Student: The target is the Phhb protein from Scheffersomyces: MSKLLGSKVVLEQLKVINSLGKTNRWSLQPLATNNGSSYLTAKYQLKTFKTTWKFLNEVAKTADELRHHPTIETTYNKIDIKLTTHDEENHVTELDLELAKAIEEIYTTKFDKSAS

The starting design, a 72-residue minibinder, is: MREEIERTKEKLERLMREGFGKRGRYGLEIKGNTATLIFASSSNPKEFPSPKTYRKIMYLFFKLSYLLYKDQ

Structure prediction before any mutation:
Amino acid sequence: MSKLLGSKVVLEQLKVINSLGKTNRWSLQPLATNNGSSYLTAKYQLKTFKTTWKFLNEVAKTADELRHHPTIETTYNKIDIKLTTHDEENHVTELDLELAKAIEEIYTTKFDKSAS
Amino acid sequence: MREEIERTKEKLERLMREGFGKRGRYGLEIKGNTATLIFASSSNPKEFPSPKTYRKIMYLFFKLSYLLYKDQ
């Protein structure tokens, strides 16, 4: 049984997601060439540690609601998010896209005006 | 500041170990003032922590990130 999405479908969905924030921040990156494994990734930079913490709390809440969790790298107010589905041999699934969209919506609706 | 970083790191690692158990796939990497919390996302709920424990993990992860930044 395959829950896998073709790269063309993923890239079309990323265009929709990226349109929310007026950026090209979400991209599809390969992990290995011999089986098509990949991940979605985006970088965020917030204005303050406090705002970054509030953003991550919203991300965590949404991840719990979807029962799908990201890998997160932080350097003070810079965040790198990576999404893939481990039990699908690290391929991008609809859950990865749902979480990516939700994270971008959180940022653009609640945090983006502080980014200026 | 270094002592608080080490205490926070220890608490986080213990909570991750307890929350993910033997079968969970997780990691914490620290490189300078950059911290990376690695989750192998899965459809099996036994492979990741309860929502309550996940929230505590995220709190400690961000606290650790702050402490690393202030220590530089």

Where do they meet?

Tutor: The binder's second strand pairs with the target's T71–T75 strand and reaches its H68, H69 and H86. The binder's second helix covers the target's F49, W53, A60 and Y76. All structures and binding effects here are computed, not measured. The best design so far serves as the template.

Student: The first trial is Y54Q/Y66N. Y54 rests on the target's A60 and H69, and Y66 on its F49.

Tutor: Predicted affinity is lower. N66 still meets the target's F49, but Q54 only grazes its A60, and hydrogen bonds to its E73, H86 and D87 disappear. Losing either ring could be responsible.

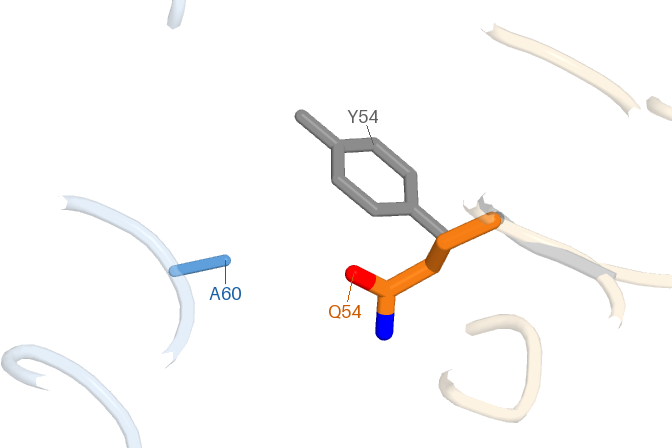
Y54Q near the target's A60, with the old binder overlaid on the new pose (old side chain gray, new orange, target residues blue). Each close-up shows one of several predicted models, with close polar atoms joined by dashes; a bond that most other predictions lack is treated as absent in the text.

Student: What about Y69H? That tyrosine lies against the target's Y76.

Tutor: Predicted affinity is about the same. The histidine keeps that contact, so a smaller ring seems sufficient.

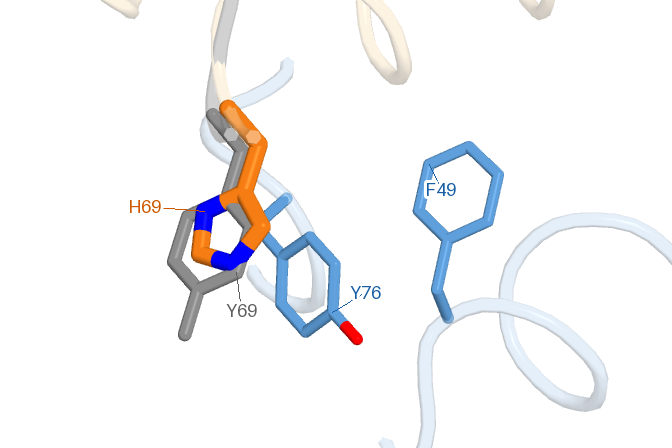
Y69H with the target's F49 and Y76.

Student: And Y59V/Y69F, where the tyrosines touch the target's W53 and Y76, respectively?

Tutor: Predicted affinity hardly moves. F69 still meets the target's Y76, while V59 finds no lasting partner. The ring at 59 and hydroxyl at 69 both look dispensable.

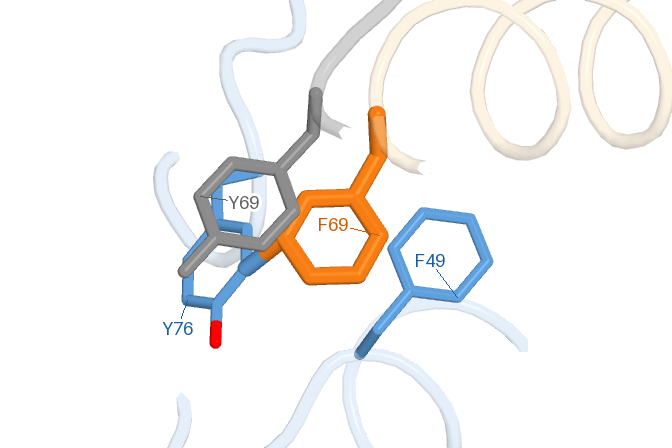
Y69F beside the target's F49 and Y76.

Student: Next is S41Y/F62G. S41 hydrogen-bonds to the target's H68, H69 and H86; F62 contacts its F49, T52, W53 and L56.

Tutor: Predicted affinity is much lower, and the binder cannot be placed reliably. Tyrosine may crowd the serine's niche, while glycine removes packing and can weaken a helix. Either could be the cause.

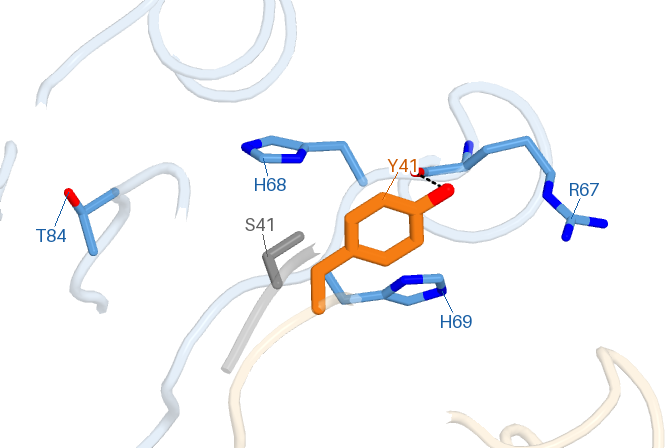
S41Y with the target's R67, H68, H69 and T84.

Student: What of R25Q/Y54F? R25 leans on and hydrogen-bonds to the target's H86, and Y54 touches its A60 and H69.

Tutor: This pair gives lower predicted affinity. F54 keeps the tyrosine's partners, but Q25 scarcely reaches the target's H86, and the binder's S41 loses its bond to the target's H68. Shortening the arginine is a plausible cause, though the missing hydroxyl could matter too.

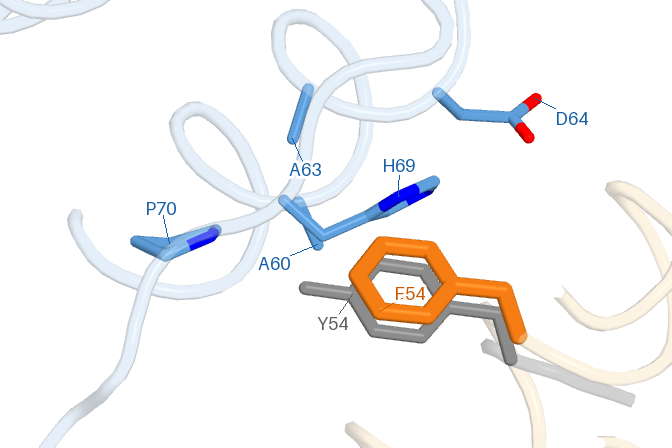
Y54F among the target's A60, A63, D64, H69 and P70.

Student: Then N33D/A40D? N33 brushes the target's T74 and T75, and A40 sits against its H86.

Tutor: Predicted affinity is essentially unchanged. D33 stays peripheral, and D40 adds a hydrogen bond to the target's H86. That bond may only repay the cost of taking water away from a charged group.

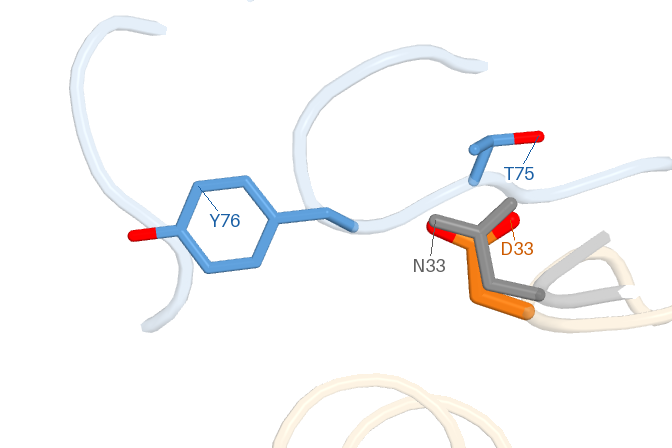
N33D near the target's T75 and Y76.

Student: In R55L, the arginine starts out just grazing the target's K61.

Tutor: Predicted affinity stays level. L55 settles against the target's A60, but the binder's F62 trades the target's F49 and T52 for N57, and the binder's S41 loses its bond to the target's H68. Gains and losses may cancel.

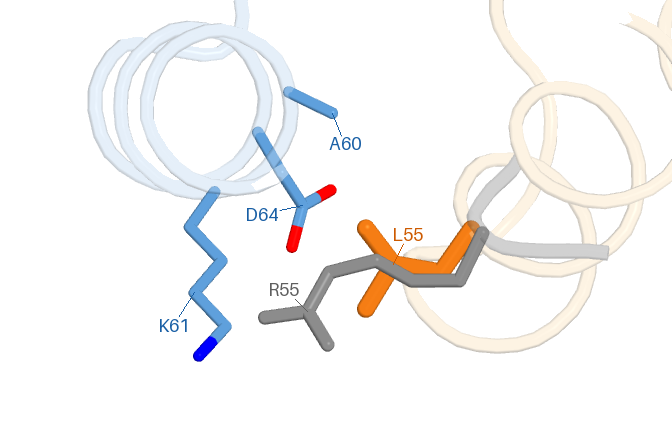
R55L with the target's A60, K61 and D64.

Student: How about T36Y/F39L? T36 touches and hydrogen-bonds to the target's E73. F39 lies on its H69, with a backbone bond to its T71.

Tutor: Predicted affinity comes out lower. Y36 keeps the threonine's interactions, but L39 hardly reaches the target's H69, and backbone bonds to its T74 and H86 vanish. Either change might disturb the strand pairing.

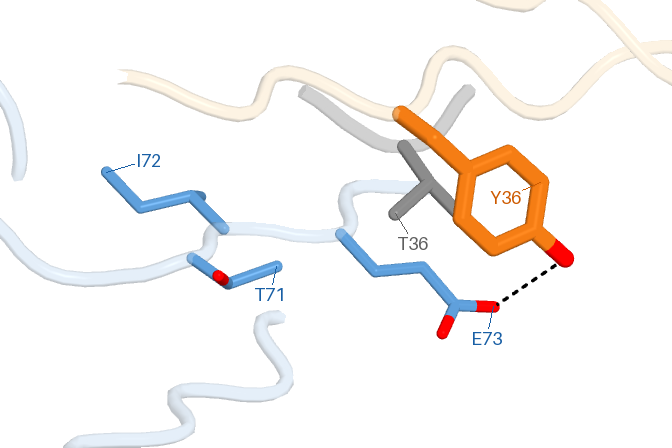
T36Y beside the target's T71, I72 and E73.

Student: Next comes A35I/S42F. A35 pairs through its backbone with the target's T74, and S42 skims its R67 and D87.

Tutor: There is no clear difference in predicted affinity. I35 keeps the pairing and F42 lies against the target's H86 and D87, but the binder's S65 loses its bond to the target's T74, perhaps offsetting the added packing.

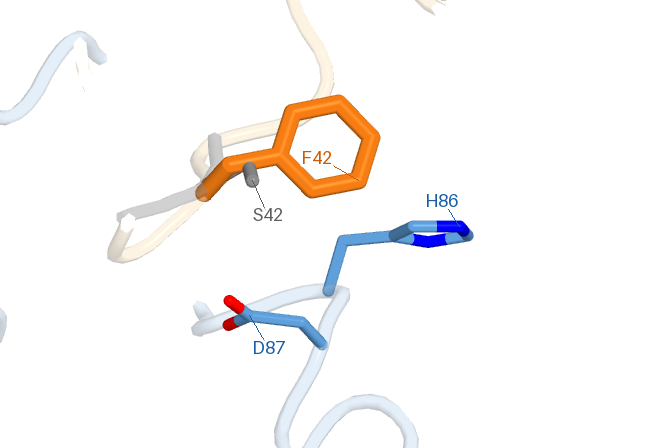
S42F with the target's H86 and D87.

Student: And T36Y/Y66L, replacing residues that meet the target's E73 and F49, respectively?

Tutor: The result is lower predicted affinity. Both contacts survive, but the hydrogen bond at 36 goes, the binder repositions, and its R25 leaves the target's H86. Both trials with T36Y suggest a bulky ring suits this strand poorly, though neither isolates it.

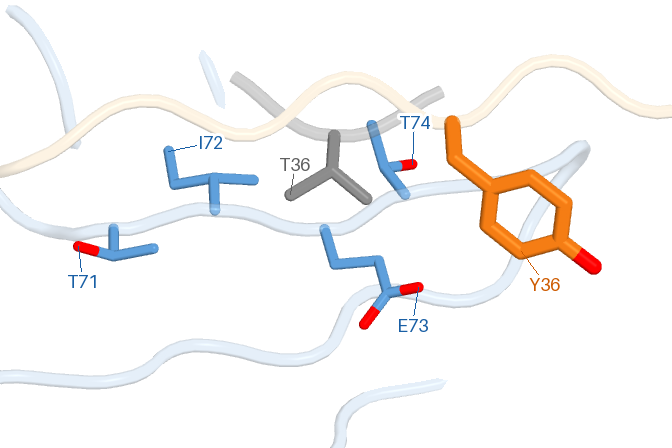
T36Y along the target's T71, I72, E73 and T74.

Student: What does M58F do? The methionine rests on the target's A60.

Tutor: It makes predicted affinity lower. F58 additionally reaches the target's I72, and bonds form to its R67 and H69, but the binder's S41 loses its bond to the target's H68. A rigid ring may fit less comfortably than flexible methionine.

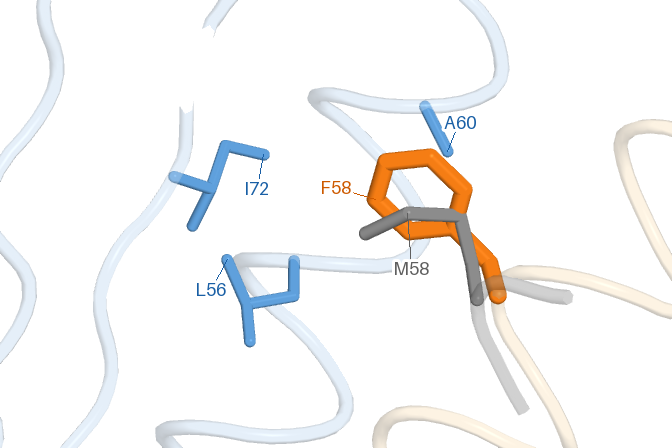
M58F with the target's L56, A60 and I72.

Student: Now F62Q, at the phenylalanine touching the target's F49, T52, W53 and L56.

Tutor: Predicted affinity is higher, and this becomes the template. Q62 keeps only the target's F49 and W53, and the binder's T36 loses its bond to the target's E73. The contacts don't explain the gain; perhaps glutamine fits more easily while still offering packing that glycine cannot.

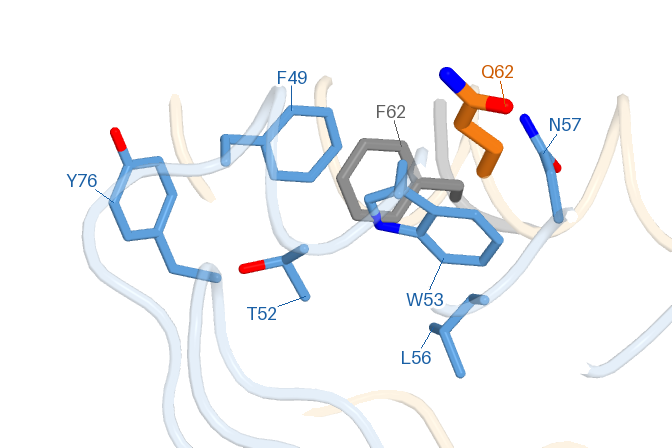
F62Q among the target's F49, T52, W53, L56, N57 and Y76.

Student: On that template, what about Y69V, opposite the target's Y76?

Tutor: Predicted affinity holds steady. Valine maintains the contact, although the binder's R55 loses a salt bridge to the target's D64. Position 69 apparently needs no ring.

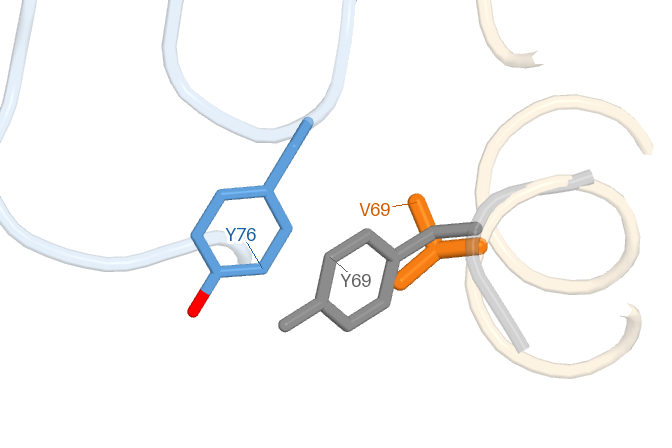
Y69V beside the target's Y76.

Student: And Y69R, replacing the same tyrosine against the target's Y76?

Tutor: Here predicted affinity is far lower. Arginine still touches the target's Y76, but the binder moves and loses hydrogen bonds to its T71, T74 and T75. Since histidine, phenylalanine and valine are tolerated, arginine's length or charge is the likely problem.

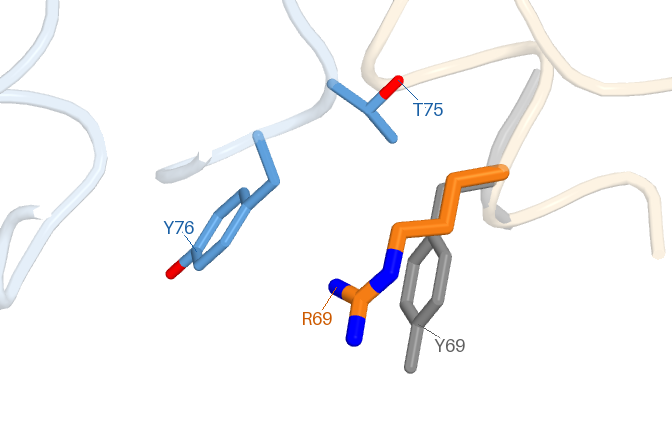
Y69R near the target's T75 and Y76, with the old binder overlaid on the new pose.

Student: What about S43P/N44D? S43 hydrogen-bonds to the target's D87, which N44 only brushes.

Tutor: The pair has higher predicted affinity and joins F62Q in the template. P43 lightly touches the target's T85 and H86, D44 has no stable partner, and bonds to the target's D87 and D64 are lost. Contacts don't account for this. Proline may stiffen the loop, but the aspartate could contribute too.

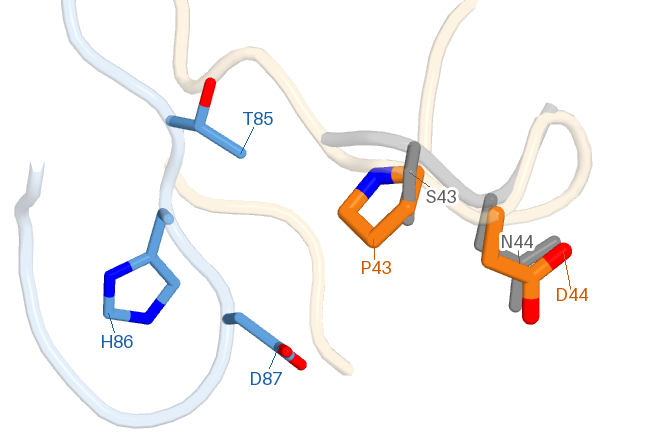
S43P/N44D with the target's T85, H86 and D87.

Student: Then N33P/F48L? N33 skims the target's T74 and T75, while F48 lies against its R67 and H69.

Tutor: Predicted affinity is higher, so both changes enter the template. P33 nestles against the target's T75, and L48 keeps the phenylalanine's partners. The binder's T36 regains its bond to the target's E73, and its S41 pairs with the target's T84. Either change may help seat the strand.

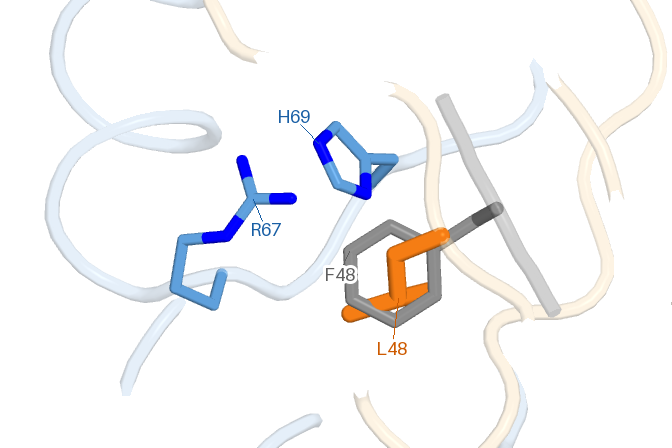
F48L beside the target's R67 and H69.

Student: And A35M, where the alanine's backbone pairs with the target's T74?

Tutor: Predicted affinity is lower. The pairing persists, and new contacts appear with the target's N57, H69 and Y76, so the cause is unclear. Isoleucine is tolerated here alongside S42F, which argues against size alone.

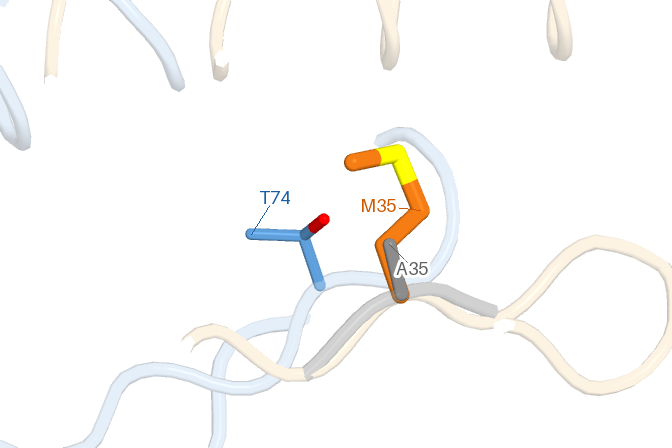
A35M with the target's T74.

Student: Which design is best overall?

Tutor: The one carrying N33P/S43P/N44D/F48L/F62Q, with much higher predicted affinity than the start and a confidently modelled interface: MREEIERTKEKLERLMREGFGKRGRYGLEIKGPTATLIFASSPDPKELPSPKTYRKIMYLFQKLSYLLYKDQ

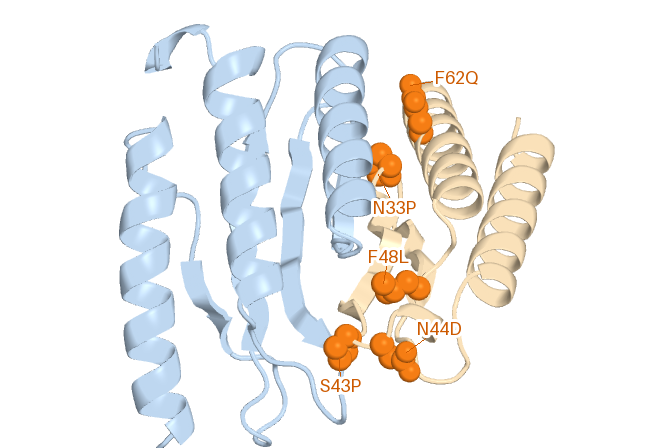
The final complex, with the target pale blue, the binder pale orange and side chains that differ from the start as orange spheres.

Student: So what does this target want from a binder?

Tutor: The predictions favor a binder strand, residues 34–41, paired with the target's T71–T75. It keeps a compact threonine at 36 facing the target's E73, a ring at 39 on its H69, and a small, hydrogen-bonding serine at 41 by its H68 and H86. In the binder's loops they favor R25, prolines at 33 and 43, D44 and L48, though all were tested only in pairs.

On the binder's helix, they favor flexible methionine at 58 over the target's A60, glutamine at 62 against its W53, and an uncharged side chain at 69 against its Y76. The best design also retains the binder's tyrosines at 54 and 66, covering the target's H69 and F49.

The predictions argue against the binder changes Y69R, M58F, A35M and the pair S41Y/F62G, and less certainly T36Y. Extra contacts alone do not reliably raise predicted affinity, so a change is best judged by how the whole interface responds.